# Side-chain replacements in a nanobody against PqqC

The target was pyrroloquinoline quinone biosynthesis protein PqqC.

Target sequence: MLTQDLLALIDEKHLLKHPFYQAWSMGTLPIEVMKKYAEQYYHLERNFPNFLSAMLMSCDDESVRAHILDNFNDETGGSMNHRELWLQFGEAIGATREDMKNSEMLPETAAAIESFKELCSKSYLVGAAALAAYESQIPAIAAKKIEGLEKNYGVTEGIEFFRVHGIMDVKHANVWWDMIEAADLSDAQKEELRMASQKGAQVLWNFLDGILKAYMPEAVGMAC

Starting nanobody, numbered sequentially along its chain: QVQLVESGGGSVQAGGSLRLSCAASGTTLKDYTVGWFRQAPGKEREGVAALIGFFGVTYYADSVKGRFTVSLDNAKNTVYLQMNSLKPEDTALYYCAAQELNSLLRLYEKLFDYWGQGTQVTVSA

Predicted starting complex, target first:
Amino acid sequence: MLTQDLLALIDEKHLLKHPFYQAWSMGTLPIEVMKKYAEQYYHLERNFPNFLSAMLMSCDDESVRAHILDNFNDETGGSMNHRELWLQFGEAIGATREDMKNSEMLPETAAAIESFKELCSKSYLVGAAALAAYESQIPAIAAKKIEGLEKNYGVTEGIEFFRVHGIMDVKHANVWWDMIEAADLSDAQKEELRMASQKGAQVLWNFLDGILKAYMPEAVGMAC
Amino acid sequence: QVQLVESGGGSVQAGGSLRLSCAASGTTLKDYTVGWFRQAPGKEREGVAALIGFFGVTYYADSVKGRFTVSLDNAKNTVYLQMNSLKPEDTALYYCAAQELNSLLRLYEKLFDYWGQGTQVTVSA
């Protein structure tokens, strides 16, 4: 089954295996590094609707278009503005809105954004495979973030971003999987989707590598 | 070590109800995704329902949607599968399974690390 293959590829680079999240879970990630993470991730968050917009441009099917728009509306909804929820999290750990909005992107951050835009522009199915790599991991990561923040950092307020995404991205990821499973794909198209899911998982892993390399370089060498 | 024990299976007439239980030891199911699977005679094992313990999010196969409900009792560390409006085609050996650190609500048996031994459900016409 293609979707099982995609899930296995994503699992090879599952972000909870990354030293960044291992440190978060153990409470050994310095709060200053977590603030820098909040600054860098703001750029991914503010660009996520642009990934969905790229998929819309390649979509001709009205049912598929409606599903992409549902995700877009969930991300940009006024009272549940996910960008605002991220800013609230950053403030809860001592980052400032100004720094998050104005931070320079690390090369790995810029590369992740560029890669998702490229994949989502190829076709809505390639985009779905790439975004499934992103959103399918979020519920598990959100749970670990909430637990770590409370247990290790004493942060229990301003974390609504993680609760919202922990629930909502189950729906979003399953929409992508349903779309892929319904498609009648050639062997070449199946391989293209495998590469898209693998690339999506890899660039998110590289995003975290970039943060550790820039702000906690001693941790990068120790992973081996 | 994680152990899962199913109970609550039995025989019932079509239209009836049964509640299956999956009690866990060696872990806290809140930190897991719990799935229910079933295998009818001569058929491949198929996913029925799943629950992400931490968030309480549920997923159901189309064949049982609206009839089956999965829930978690944190105090008893037990997941339930409430099966209503049972049909003869629901006859199968039912398994609970758990996966750690993965919140994917796809009921692929390869994603689940821990398995119970199963409980039989028989629905007569």

All structures and outcomes here were computed predictions, and none was confirmed by experiment.

## Ile52 to Leu and Asn102 to Gly

In the binder, Ile52 of CDR2 grazed the target's Pro139 and Val170, while Asn102 of CDR3 grazed its Ala140. The prediction for this pair of replacements was enhanced binding, and the mutant became the current lead.

Leu52 added a faint contact with target Gly166, and Gly102 stayed near Ala140. Such small differences did not explain the gain, and neither replacement could be credited alone.

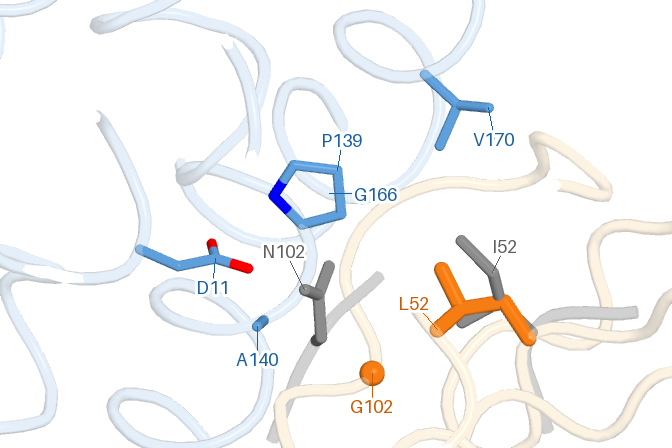
Ile52 to Leu and Asn102 to Gly near target Pro139, Ala140, Gly166 and Val170, with old side chains gray, new ones orange and target residues blue. Dashes in these pictures mark polar contacts in a single prediction; some don't hold up in repeat predictions, and the text doesn't count them.

## Tyr108 to Glu

Tyr108 in CDR3 lay against the target's Thr3, Gln4 and Leu7 and hydrogen-bonded to its Glu181. Judged against the current lead, Glu here conferred greatly diminished predicted binding.

Those contacts vanished, although binder Leu105 gained a backbone hydrogen bond to target Asn174. Losing the ring and placing a negative charge beside Glu181 probably both hurt.

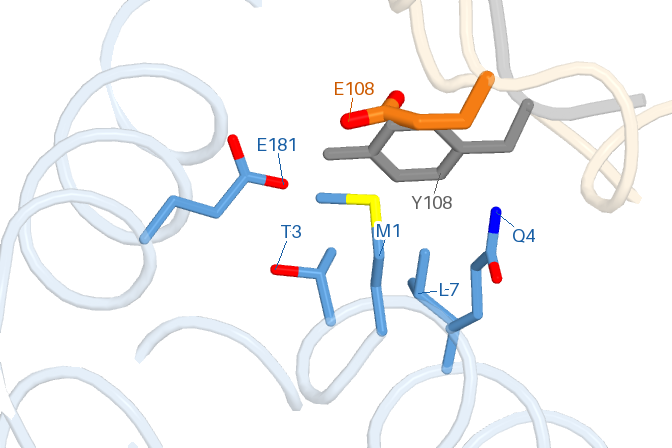
Tyr108 to Glu, with target Thr3, Gln4, Leu7 and Glu181.

## Arg106 to Leu

Arg106 in CDR3 formed salt bridges with the target's Asp178 and Glu181, hydrogen-bonded to Asn174 and rested on Trp177. Given Leu instead, the mutant was expected to bind far less well than the current lead.

Leu106 only brushed target Val170 and Asn174, and the binder's neighboring Ser103 and Leu104 lost contacts too. This acidic patch apparently needed a long, positively charged hydrogen-bond donor.

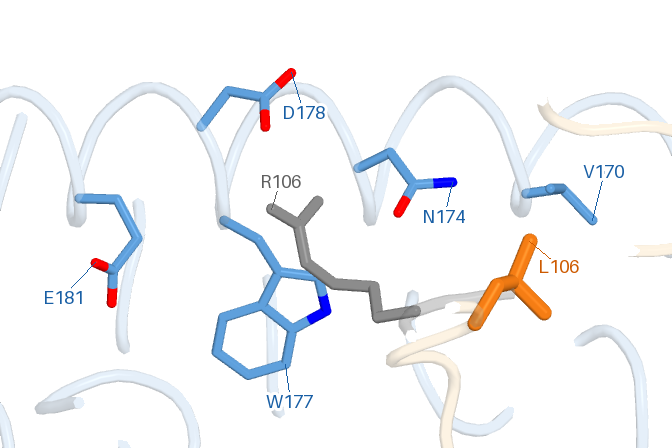
Arg106 to Leu, with target Asn174, Trp177, Asp178 and Glu181.

## Tyr108 to Lys

This replacement put a positive charge where the binder's tyrosine met target Thr3, Gln4, Leu7 and Glu181. Its predicted effect was to weaken binding sharply.

Lys108 made a salt bridge with Glu181 but left the other residues uncovered. A complementary charge seemed a poor exchange for the ring's packing.

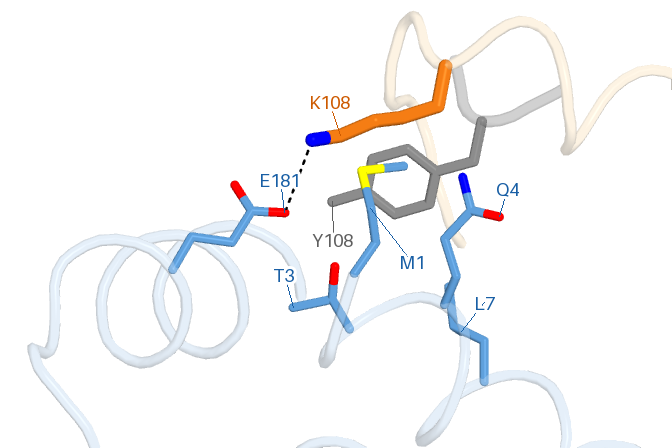
Tyr108 to Lys, with target Thr3, Gln4, Leu7 and Glu181.

## Phe54 to Arg and Leu101 to Ile

Phe54 in CDR2 covered the target's Ala143, Ile146 and Glu147, and Leu101 in CDR3 touched its His14. The double mutant was modelled as a much worse binder than the current lead.

Arg54 kept Ala143 and Ile146 and hydrogen-bonded to the Ala143 backbone, but formed no salt bridge with Glu147. Ile101 reached target Lys17 as well as His14. Charge on a largely nonpolar patch may have been costly, though the contacts hardly explained so large a drop.

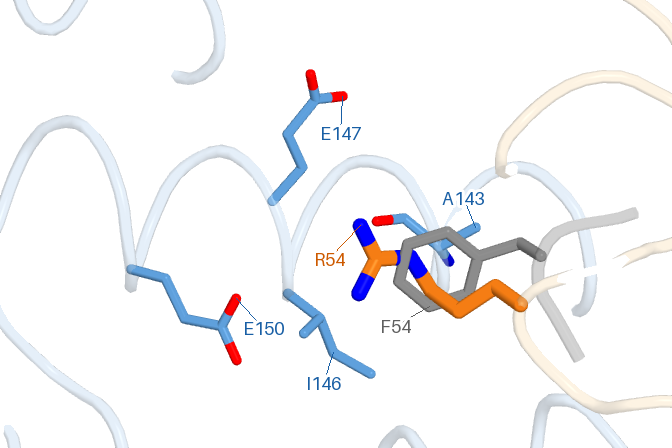
Phe54 to Arg, with target Ala143, Ile146, Glu147 and Glu150.

## Leu52 to Ala and Tyr108 to Trp

The binder's Leu52 lightly touched target Pro139, Gly166 and Val170, while Tyr108 spanned Thr3, Gln4, Leu7 and Glu181. Following both replacements, the complex showed severely impaired predicted binding.

Ala52 made no lasting contact. Trp108 touched Thr3 and Glu181 but lost Gln4, Leu7 and the hydrogen bond, and binder Arg106 slipped off target Trp177. The larger ring may have fitted poorly, although the shortened residue 52 could have shared the blame.

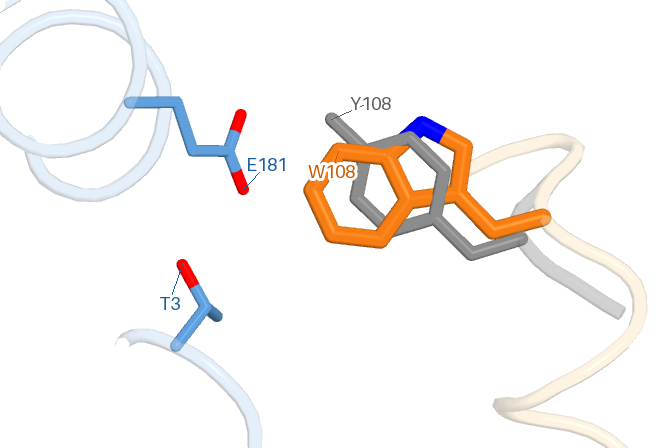
Tyr108 to Trp beside target Thr3 and Glu181, with the old binder laid onto the new pose.

## Leu52 to His

Here the binder's Leu52, loosely touching target Pro139, Gly166 and Val170, was changed alone. The prediction was reduced binding.

His52 pressed more firmly on Pro139 but lost the others. A polar ring probably suited this nonpolar surface less well than leucine.

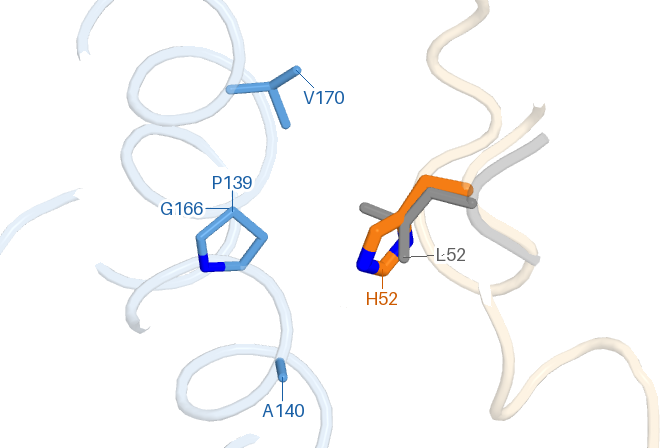
Leu52 to His, with target Pro139, Gly166 and Val170.

## Leu101 to Met

The binder's Leu101 leaned on target His14. Against the current lead, Met conferred diminished computed binding.

Met101 kept His14 and added target Leu16, so the contacts did not account for the loss. One possible cost was holding a more flexible side chain in place.

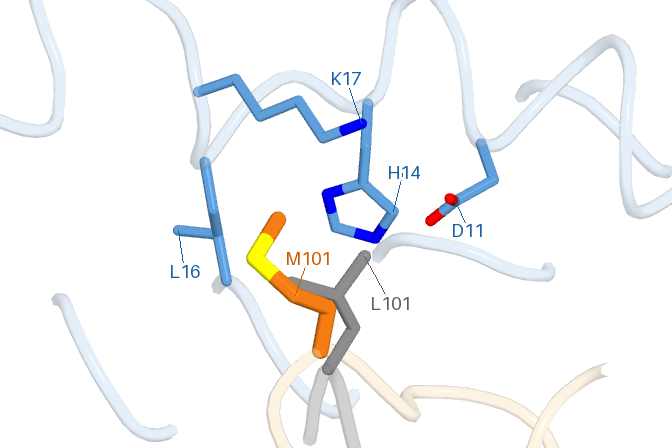
Leu101 to Met, with target Asp11, His14, Leu16 and Lys17.

## Phe54 to Ala

This replacement removed the binder's ring from target Ala143, Ile146 and Glu147. The mutant was expected to fall short of the current lead in binding.

Ala54 merely skimmed Ala143, and binder Tyr108 lost target Gln4 and Leu7. The ring probably supplied useful packing and may have steadied the whole pose.

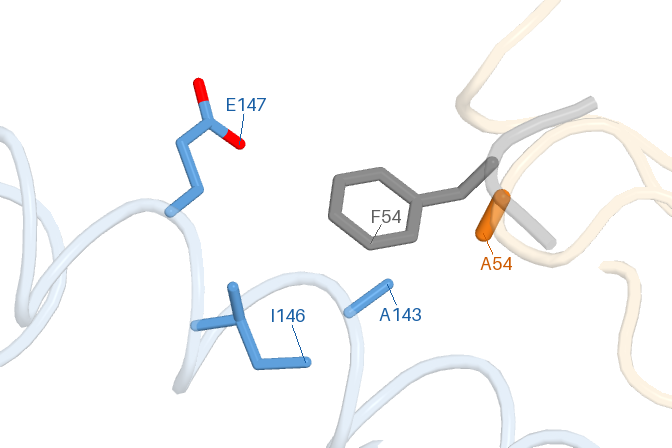
Phe54 to Ala, with target Ala143, Ile146 and Glu147.

## Phe55 to Gln

Phe55 in CDR2 nestled among the target's Pro139, Ala142, Ala143, Ile146, Gly166 and Ile167. In the model, Gln weakened binding greatly.

The mutant could not be placed reliably, so its contacts were uncertain. A polar amide was presumably a poor filler for this hydrophobic hollow between helices.

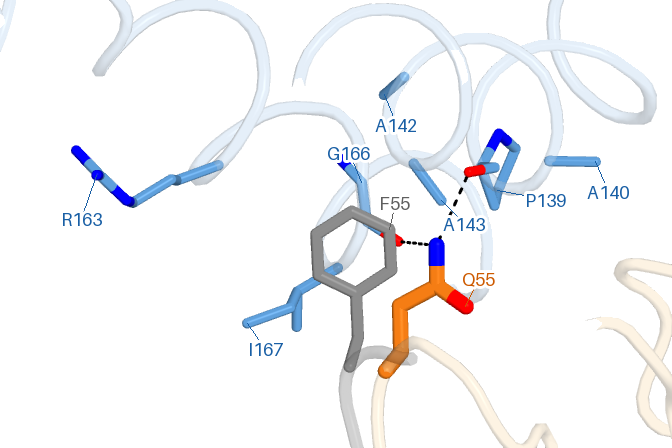
Phe55 to Gln, with target Pro139, Ala142, Ala143, Gly166 and Ile167.

## Phe54 to Lys

Lysine took the place of the binder's ring over target Ala143, Ile146 and Glu147. This mutant was a worse predicted binder than the current lead.

Lys54 retained only Ala143, with no salt bridge to Glu147, and binder Leu101 lost target His14. Again, a nonpolar ring appeared to suit this site better than a charge.

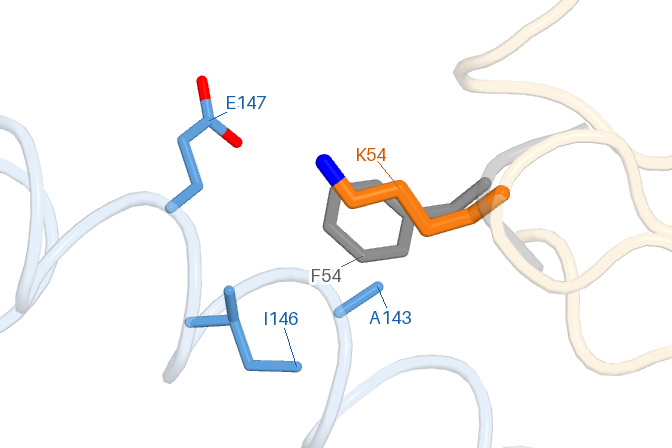
Phe54 to Lys, with target Ala143, Ile146 and Glu147.

## Gly102 to Met and Ser103 to Phe

In CDR3, Gly102 grazed target Ala140, while Ser103 sat against it and hydrogen-bonded to the backbone of target Ser136. With both enlarged, the modelled complex showed badly impaired binding.

Met102 gained nothing. Phe103 lost the hydrogen bond and lay against target Leu7, His14 and Ser136, while binder Leu104 left target Trp177. The added bulk may have displaced the loop, though the two effects could not be separated.

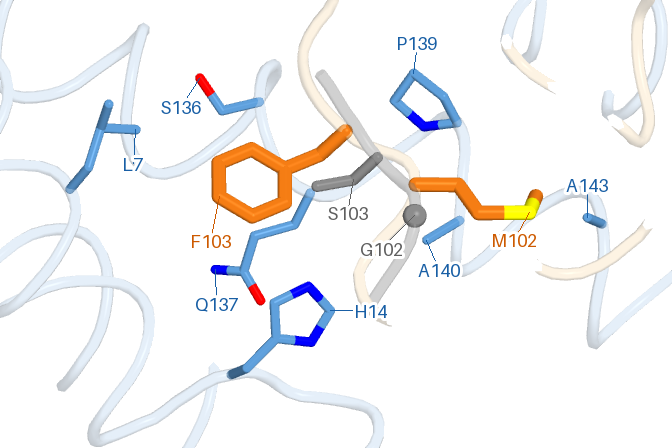
Gly102 to Met and Ser103 to Phe, with target Leu7, His14, Ser136 and Ala140.

## Phe54 to Tyr and Tyr108 to Val

The binder's Phe54 met target Ala143, Ile146 and Glu147, and its Tyr108 met Thr3, Gln4, Leu7 and Glu181. The prediction for the pair was reduced binding.

Tyr54 lost Glu147, and Val108 lost Thr3 and the Glu181 hydrogen bond. Val did keep Gln4 and Leu7, perhaps explaining why the drop was milder than in the other mutants at 108, although the accompanying replacement clouded the comparison.

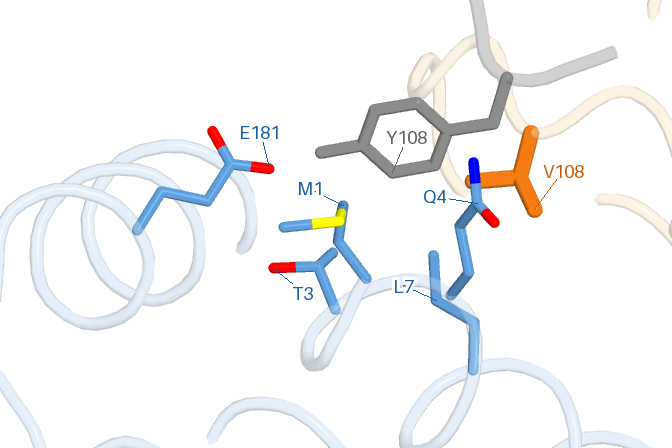
Tyr108 to Val, with target Thr3, Gln4, Leu7 and Glu181.

## Lys110 to Arg

Lys110 in CDR3 made only glancing contact with target Gln4. Judged against the current lead, Arg conferred improved predicted binding, and this replacement was carried forward.

Arg110 settled against Gln4 and formed a salt bridge with target Asp5. The charge was unchanged, so the gain probably came from arginine's reach and broad guanidinium group.

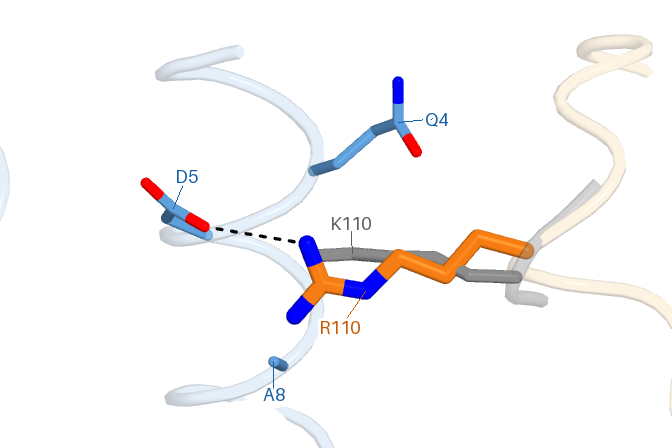
Lys110 to Arg, with target Gln4, Asp5 and Ala8.

## Leu104 to Pro

Leu104 in CDR3 touched the target's Leu7, Ser136 and Trp177, and its backbone hydrogen-bonded to Asn174. Given Pro, the mutant was expected to bind less well than the current lead.

Pro104 kept Leu7 and Trp177 but lost Ser136 and the hydrogen bond. Binder Leu105 bonded to Asn174 instead, while Ser103 lost its hold on target Pro139 and the Ala140 backbone. Proline, rigid and lacking an amide hydrogen, likely reshaped the loop.

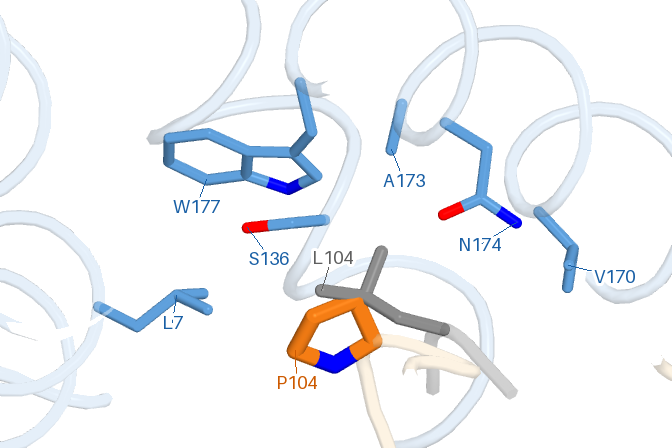
Leu104 to Pro, with target Leu7, Ser136, Asn174 and Trp177.

## Asp31 to Thr

Asp31 in CDR1 sat close to the target's Glu147, another negative charge. The computed effect of Thr was to strengthen binding, and this mutant became the current lead.

Thr31 lay against target Ala143 and Lys144 and hydrogen-bonded to the latter. Binder Glu100 gained a salt bridge with Lys144, and Leu101 gained contacts with target Asp11 and the His14 backbone. Relieved repulsion and these additions apparently outweighed Phe54 leaving target Glu147 and Leu104 leaving target Leu7 and Trp177.

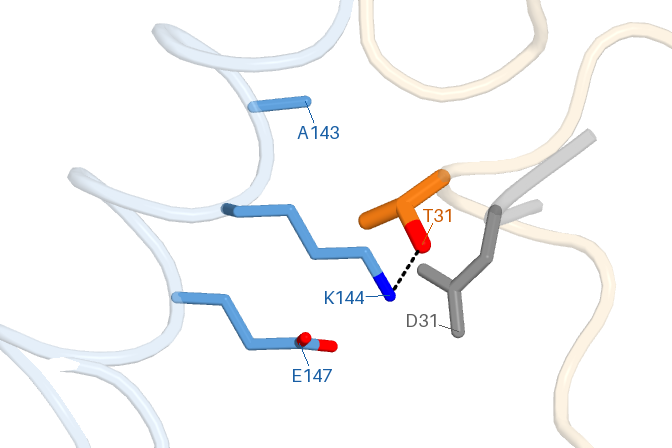
Asp31 to Thr, with target Ala143, Lys144 and Glu147.

## Phe54 to Thr and Arg106 to Asp

The binder's Phe54 now covered target Ala143 and Ile146, while Arg106 engaged Asn174, Asp178 and Glu181. The double mutant was predicted to be a far worse binder than the current lead.

Thr54 kept only Ala143, and Asp106 just brushed target Leu7, with the salt bridges and hydrogen bond gone. An acid was presumably unwelcome near this acidic patch, but both positions had already proved sensitive alone.

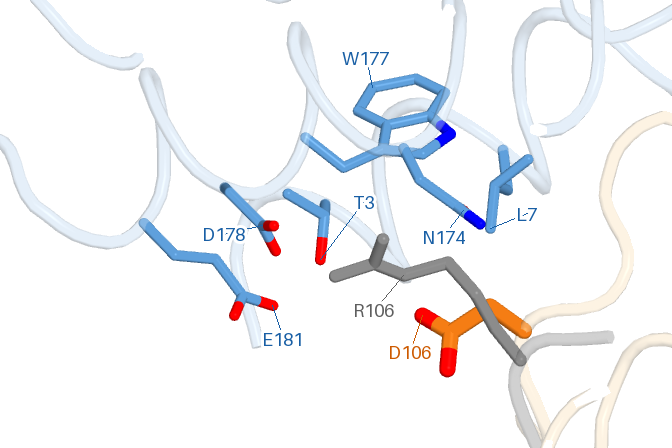
Arg106 to Asp, with target Asn174, Trp177, Asp178 and Glu181.

## The final design

The best design combined Asp31 to Thr, Ile52 to Leu, Asn102 to Gly and Lys110 to Arg. It had a confidently modelled interface and was predicted to bind far better than the starting nanobody.

Final sequence: QVQLVESGGGSVQAGGSLRLSCAASGTTLKTYTVGWFRQAPGKEREGVAALLGFFGVTYYADSVKGRFTVSLDNAKNTVYLQMNSLKPEDTALYYCAAQELGSLLRLYERLFDYWGQGTQVTVSA

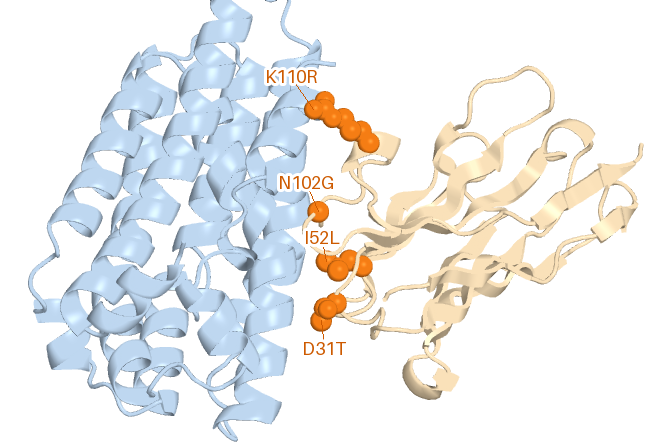
The whole final complex, with the target pale blue, the binder pale orange and the side chains that differ from the start as orange spheres.

## What the predictions favored

The predictions favored three anchors in the binder: Phe55 in the hydrophobic hollow around target Ala142, Ile146 and Ile167; Arg106 against Asn174, Asp178 and Glu181; and Tyr108 lying across Thr3, Gln4 and Leu7 while hydrogen-bonding to Glu181.

Around these, they favored Phe54 over target Ala143 and Ile146, leucines at 52, 101 and 104, and small residues at 102 and 103. At the edges, they preferred neutral Thr31 beside target Lys144 and Arg110 reaching target Asp5.

They disfavored acids facing target Glu147, Asp178 or Glu181, polar or charged substitutes for the interface rings, added bulk at 102 and 103 together, and proline at 104. A new salt bridge accompanied better predicted binding when the anchors stayed in place, but did not make up for losing one.